The target was a barstar (barnase inhibitor) domain-containing protein from Streptomycetaceae, or possibly one domain of it: MDELVLDVRGLRVATLMEFREALVAVNAEALGHWRGRSLDALWDIIENRGFSELLDCHDVLVVRVDREGFLSAENADTRASLLDLFERATHARLEPL

The starting design was an 82-residue minibinder: GPTREELEARLKEVEAEMDEVEERLDEPSDEIYDYFNRLMRIKRLLAKNPDASPEEIEELADQFDEDYAELKALVAAAIAAQ

Predicted complex (target, then binder):
């Protein structure tokens, strides 16, 4: 059982683009193929896999975010969509801490 | 038609080209990213099918050419609109 942990707590993540930038800053090898605002692309990378050997050799991606300040109120719909995406995933989870 | 290795090399070039697109455009459109993602799905299909036949490679290359042409057109239009 192998987890790859990407911890973006303490970074500014007020928008989806900032979320992507934070993840790439922590580990570009794992998630550098995710570009733009496409949650379909994120889903393909984290759940369907086939883009990153580093990511794919771990059973589960664990993303740690700040409980407060993660995706501002202006991005509430995006926050909900992202939380739903990780809730549905079998190879990834989001941990708001 | 192209070999697996040739198609893989083209896909690597697309990734580098997208870095340049992101430098030239302030905010690439969602449609630009959609076509980039279609090209990256071809990369995934190659990775998951190491035994793909020459005919299967040709089909992926045809799909690549189609999606890449649209990506280039969208990028050119976006640059002209800036």
């Amino acid at each position: 059982m192998d987890e790859l942990v990407l911890d973006v707590r303490g970074l500014r993540v007020a928008t989806l683009m900032e979320f992507r930038e934070a993840l790439v800053a922590v580990n570009a090898e794992a998630l550098g193929h995710w570009r733009g605002r496409s949650l379909d692309a994120l889903w393909d990378i984290i759940e369907n896999r086939g883009f990153s050997e580093l990511l794919d050799c771990h059973d589960v991606l664990v993303v740690r975010v700040d409980r407060e300040g993660f995706l501002s109120a202006e991005n509430a719909d995006t926050r909900a969509s992202l939380l739903d995406l990780f809730e549905r995933a079998t190879h990834a989870r989001l941990e708001p801490l | 038609g192209p070999t697996r290795e040739e198609l893989e090399a083209r896909l690597k070039e697309v990734e580098a080209e997208m870095d340049e697109v992101e430098e030239r455009l302030d905010e690439p459109s969602d449609e630009i990213y959609d076509y980039f993602n279609r090209l990256m799905r071809i990369k995934r299909l190659l990775a998951k099918n190491p035994d793909a036949s020459p005919e299967e490679i040709e089909e992926l290359a045809d799909q690549f050419d189609e999606d890449y042409a649209e990506l280039k057109a969208l990028v050119a239009a976006a640059i002209a609109a800036q």

The site on the target was mostly loop: H33, R35, G36, R37 and S38 in one stretch, and R49, G50 and F51 in another, with the helical residues A41, D44 and N48 between them. All the structures and outcomes here were computed, not measured. Each mutant was made from, and compared with, the best binder so far, called the parent.

The first mutant changed R to A at position 44, in the binder's second helix, and its engagement with the target likely intensified. The starting design had no reliable placement on the target, but now A44 rested against the target's G50 and F51. A methyl group probably let the helix approach this loop more easily than a long, charged side chain did. This mutant became the parent.

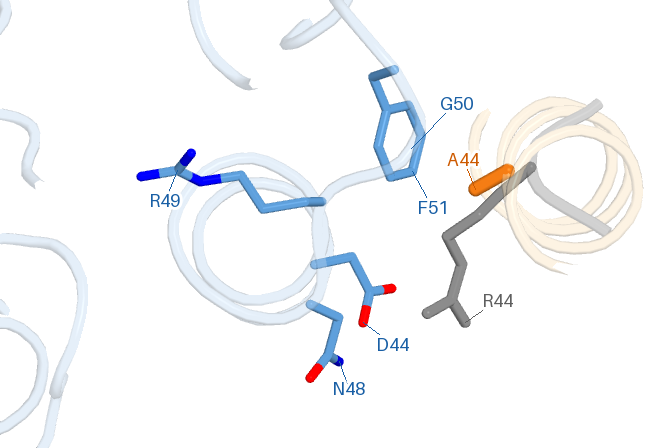
R to A at position 44, with the old side chain in gray, the new one in orange and target residues D44, N48, R49, G50 and F51 in blue. Here and below, any dashes link polar atoms that lie close in one sampled model; only those that persist from model to model count as bonds in the text.

Per the model, I to L at position 79 probably left recognition of the target intact. Neither side chain made a lasting contact with the target from this spot in the third helix, and the parent stayed as it was.

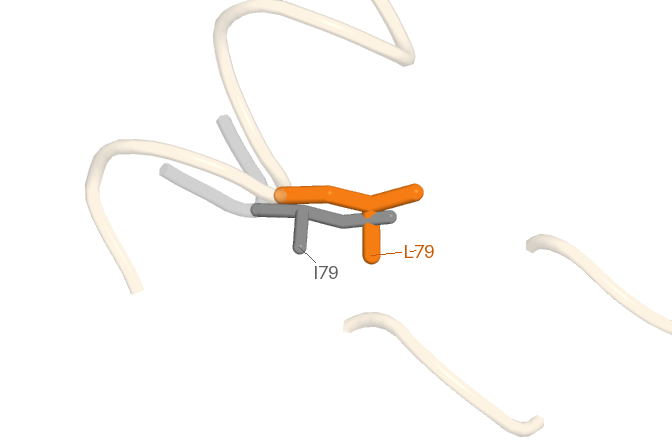
I to L at position 79, with no target residue near enough to draw.

M to D at position 18, in the first helix, yielded a binder predicted to grip far less firmly. M18 had lain against the target's R35, and with aspartate the model could no longer place the binder confidently. An acid looks like a natural partner for arginine, but this short one may have been a poor substitute for methionine's nonpolar packing.

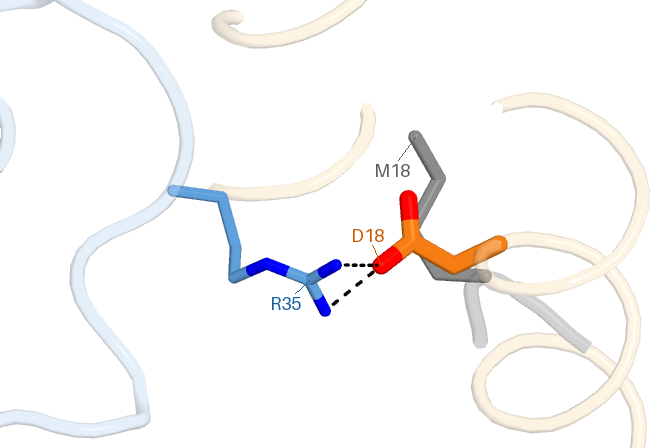
M to D at position 18, beside target R35.

With E to S at position 15, also in the first helix, predicted engagement faded sharply. E15 had hydrogen-bonded to the target's R35 through its own backbone, and the mutant had no convincing binding mode. Serine has the same backbone, so that contact alone did not explain the loss.

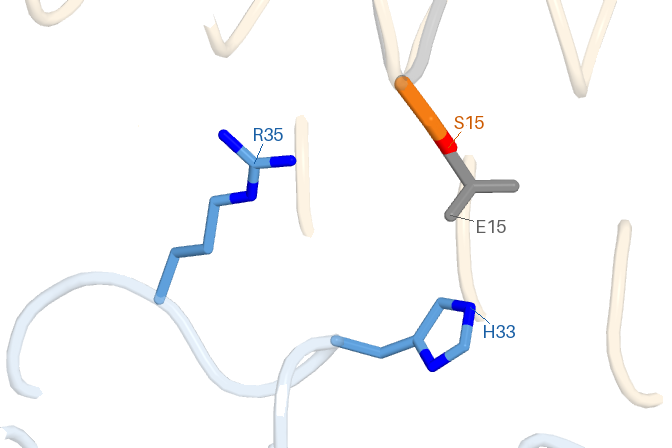
E to S at position 15, overlaid on the parent's pose, with target H33 and R35.

The model suggested that K to M at position 43, in the second helix, enhanced recognition. Lysine had only grazed the target's H33 and F51, whereas methionine settled against both. Its flexible, uncharged side chain was plausibly a better neighbor for the two rings. The edit was carried forward along with A44.

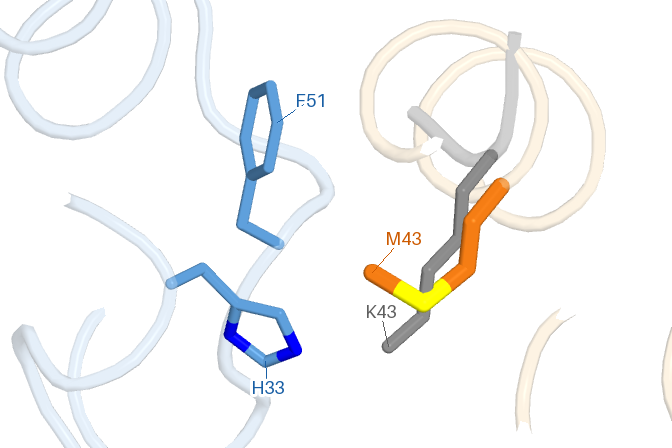
K to M at position 43, with target H33 and F51.

Combining E to F at position 15, E to K at position 22 and A to R at position 47 gave a binder expected to hold the target much more loosely. In the parent, E15 hydrogen-bonded to the target's H33 and R35, E22 formed a salt bridge with that same arginine, and A47 brushed the target's G50. The mutant could not be placed reliably. Lysine facing arginine may have caused repulsion, though no single edit could be blamed.

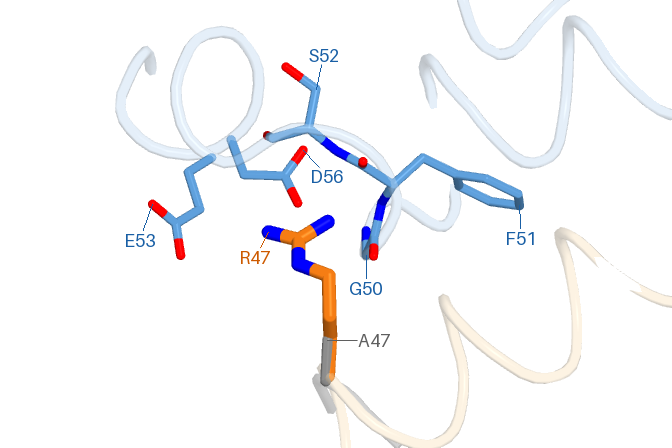
A to R at position 47, overlaid on the parent's pose, with target G50, F51, S52, E53 and D56.

E to S at position 15 was tried again, now with M43 present, and modelled engagement fell steeply. The binder adopted a different pose, in which S15 hydrogen-bonded to the target's E21 instead of its H33 and R35. Glutamate's reach to that histidine may have helped hold the original arrangement.

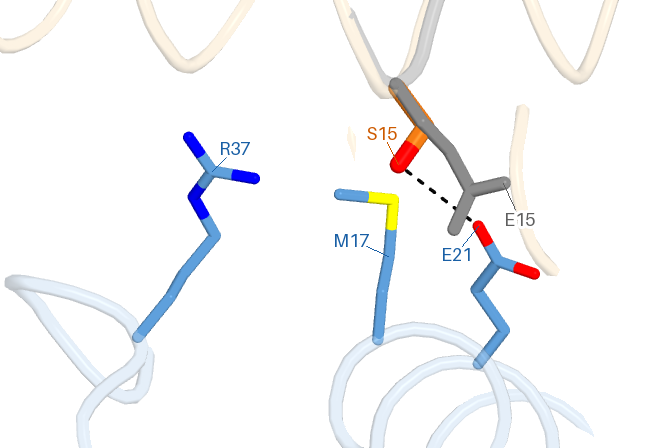
E to S at position 15, with the parent overlaid on the new pose, near target M17, E21 and R37.

According to the model, N to I at position 37, in the second helix, badly impaired recognition. Asparagine had sat against the target's A41, and isoleucine reached its H33, I45 and F51 as well. Elsewhere, the binder's Y33 traded the target's G36 for R37, and the binder's D34 gained a hydrogen bond to target S38. But the binder's M43 and A44 lost touch with target H33 and G50, respectively. The branched, nonpolar side chain seemed to win local contacts at the expense of the overall fit.

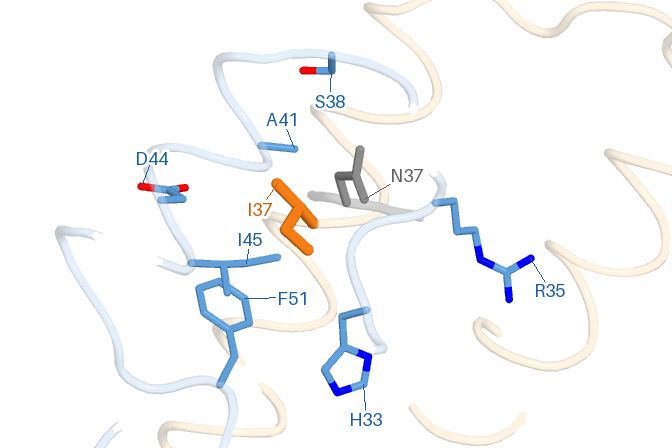
N to I at position 37, among target residues including H33, A41, I45 and F51.

E to T at position 15, D to V at position 30 and N to T at position 37 together produced a weaker predicted grip. T15 kept the backbone bond to the target's R35 but lost the bond to its H33. V30 gave up a salt bridge to target R37, T37 only skimmed target A41, and the binder's K48 came away from target G50. Any of these losses could have contributed.

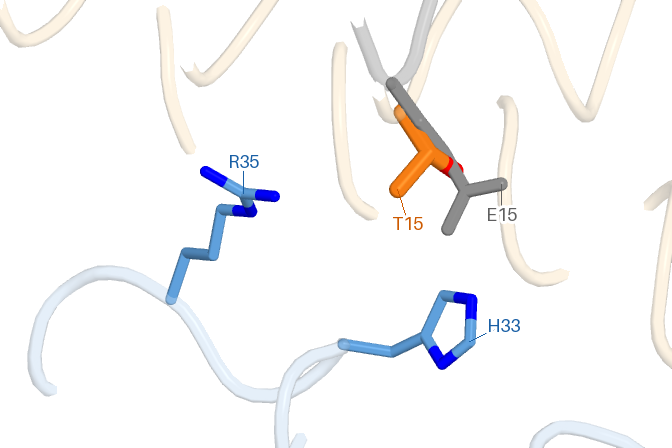
E to T at position 15, with target H33 and R35.

With N to A at position 37, computed engagement dropped a long way. Asparagine's contact with the target's A41 had looked modest, yet the alanine mutant found no dependable pose. Alanine may have been too small, or too nonpolar, for this spot.

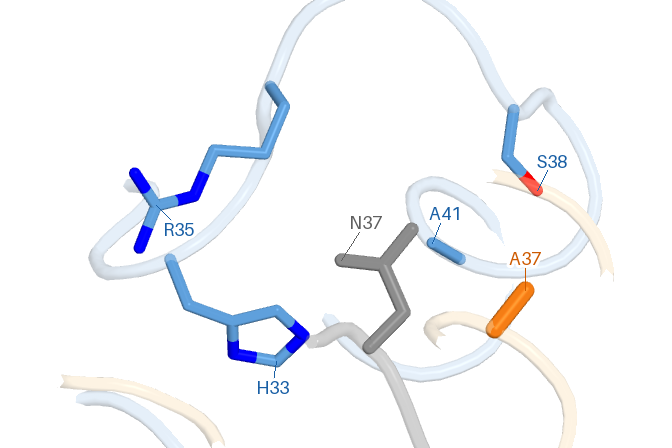
N to A at position 37, with target H33, R35, S38 and A41.

Per the model, E to K at position 15, M to R at position 18 and K to R at position 48 jointly did severe harm to recognition. The parent's E15 and M18 had met the target's loop at H33 and R35, while its K48 bonded to the backbone of target N48 and leaned on target G50. No trustworthy pose remained. New positive charges near the target's R35 were a plausible cause, though the edits were not separated here.

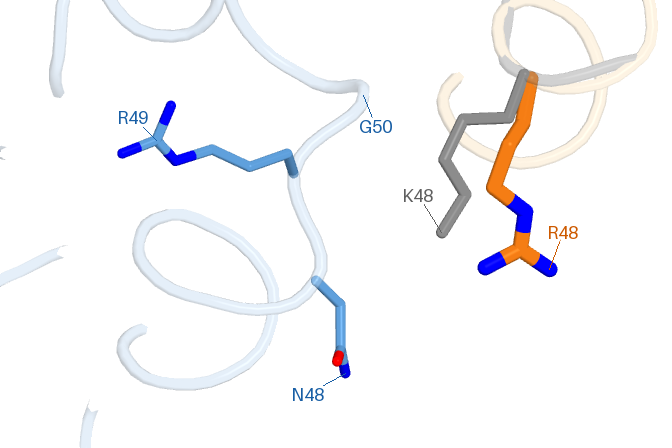
K to R at position 48, overlaid on the parent's pose, with target N48, R49 and G50.

On its own, K to R at position 48 yielded a binder predicted to grip less firmly. Arginine kept the charge but lost the hydrogen bond to the backbone of target N48, making only glancing contact with that residue and the neighboring R49 and G50. Lysine's compact tip apparently fitted here better than arginine's broad, flat one.

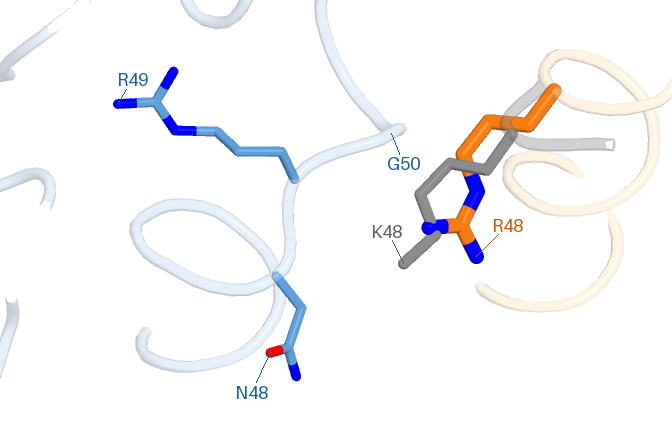
K to R at position 48, beside target N48, R49 and G50.

After R to A at position 41, in the second helix, predicted engagement weakened greatly. R41 had formed a salt bridge with the target's D44, which alanine cannot do, and the binder's placement became uncertain. That charge pair probably served as an anchor.

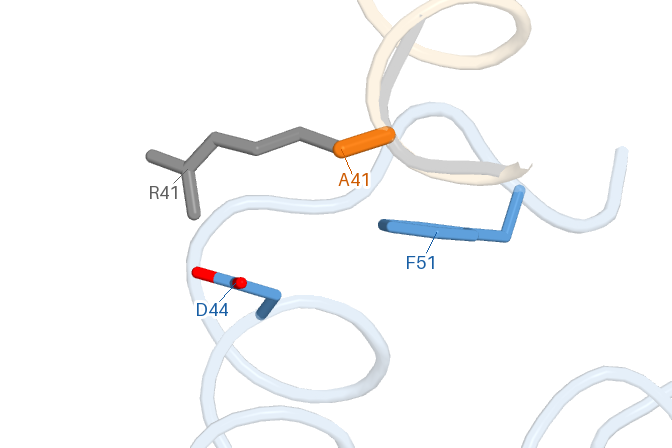
R to A at position 41, overlaid on the parent's pose, with target D44 and F51.

The next mutant combined E to D at position 27, F to Y at position 36 and N to H at position 37, and the model indicated much better recognition. Position 27, in a binder loop, had no stable target contact before or after. Y36 preserved phenylalanine's packing against the target's R35 and added a hydrogen bond to it. H37 still met the target's A41, but also lay against its D44 and F51 and hydrogen-bonded to that aspartate. The binder's K48 picked up contact with target R49 too.

Both new rings could pack and hydrogen-bond at once, which may have suited this partly charged surface, although the gain could not be assigned to either. All three edits passed into the new parent.

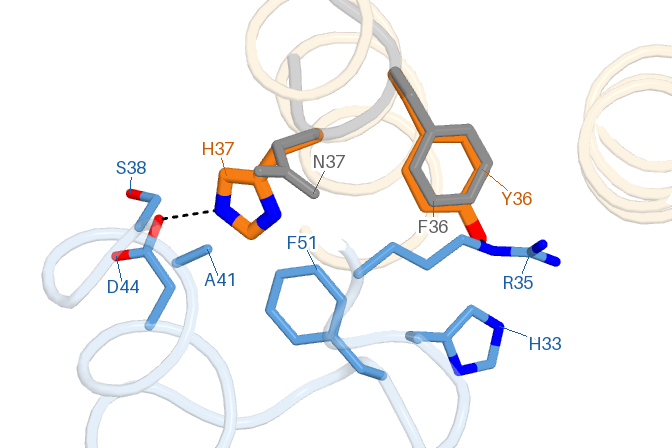
N to H at position 37 and F to Y at position 36, with target H33, R35, S38, A41, D44 and F51.

Y to E at position 36, R to Y at position 41 and A to L at position 47 gave a binder with a far looser expected hold. E36 formed a salt bridge with the target's R35 and touched its H33, while Y41 lay against target F51 and gave up the bridge to target D44. L47, like alanine, scarcely reached target G50. Other contacts shifted toward the target's R35 and R37, but the binder's E15 lost its bond to target H33, and its M18 and Y33 slipped off target R35 and G36. The new contacts apparently did not make up for the old ones.

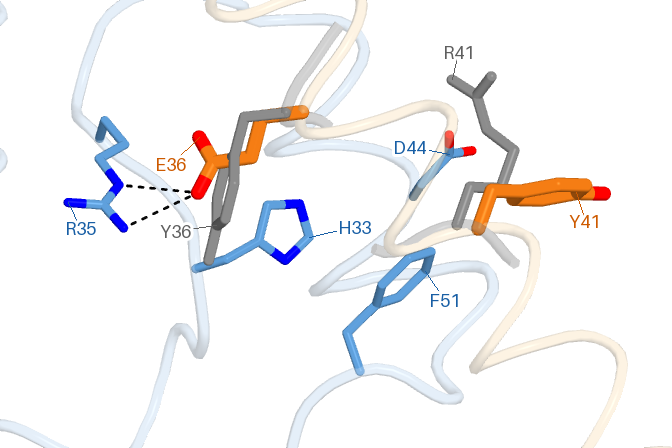
Y to E at position 36 and R to Y at position 41, with target H33, R35, D44 and F51.

With Y to F at position 36, H to N at position 37 and A to R at position 44, modelled engagement declined drastically. These reversions removed the hydrogen bonds from positions 36 and 37 to the target's R35 and D44. R44 met the target's N48 and F51 and bonded to the backbone of its R49, but the binder's M40 lost target H33 and F51, and its E15 lost the backbone bond to target R35. The bulky arginine may have propped the helix away, though its effect was not isolated here.

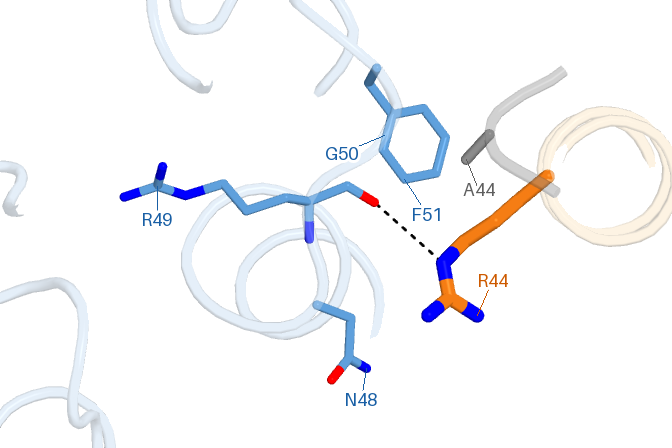
A to R at position 44, with target N48, R49, G50 and F51.

The best design overall carried D27, Y36, H37, M43 and A44. It had a confidently modelled interface and was predicted to bind far better than the start. Its sequence was: GPTREELEARLKEVEAEMDEVEERLDDPSDEIYDYYHRLMRIMALLAKNPDASPEEIEELADQFDEDYAELKALVAAAIAAQ

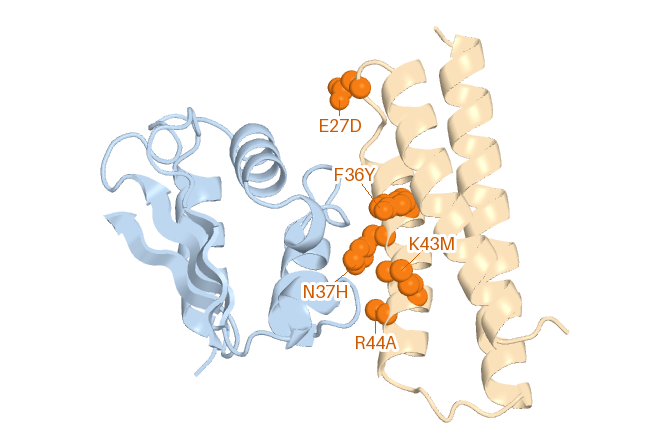
The final complex, with the target in pale blue, the binder in pale orange and the side chains changed from the start as orange spheres.

The predictions favored a binder that surrounded the target's R35 with acids at positions 19 and 22 and packing side chains at 18, 33 and 36. They also favored a glutamate at 15 reaching the target's H33, with an aspartate at 30 paired to its R37. The polar rings Y36 and H37 did well together. Further along the second helix, the preferred binder offered R41 to the target's D44, methionines at 40 and 43 to its H33 and F51, a small alanine at 44 to its G50 and F51, and K48 to the backbone of its N48.

The predictions argued against shortening the binder's E15, replacing its M18 with a charged residue, giving up its R41, or putting alanine or isoleucine at 37 or arginine at 44 or 48. Extra positive charge near the target's R35 also looked unfavorable, though it was tested only in combined edits.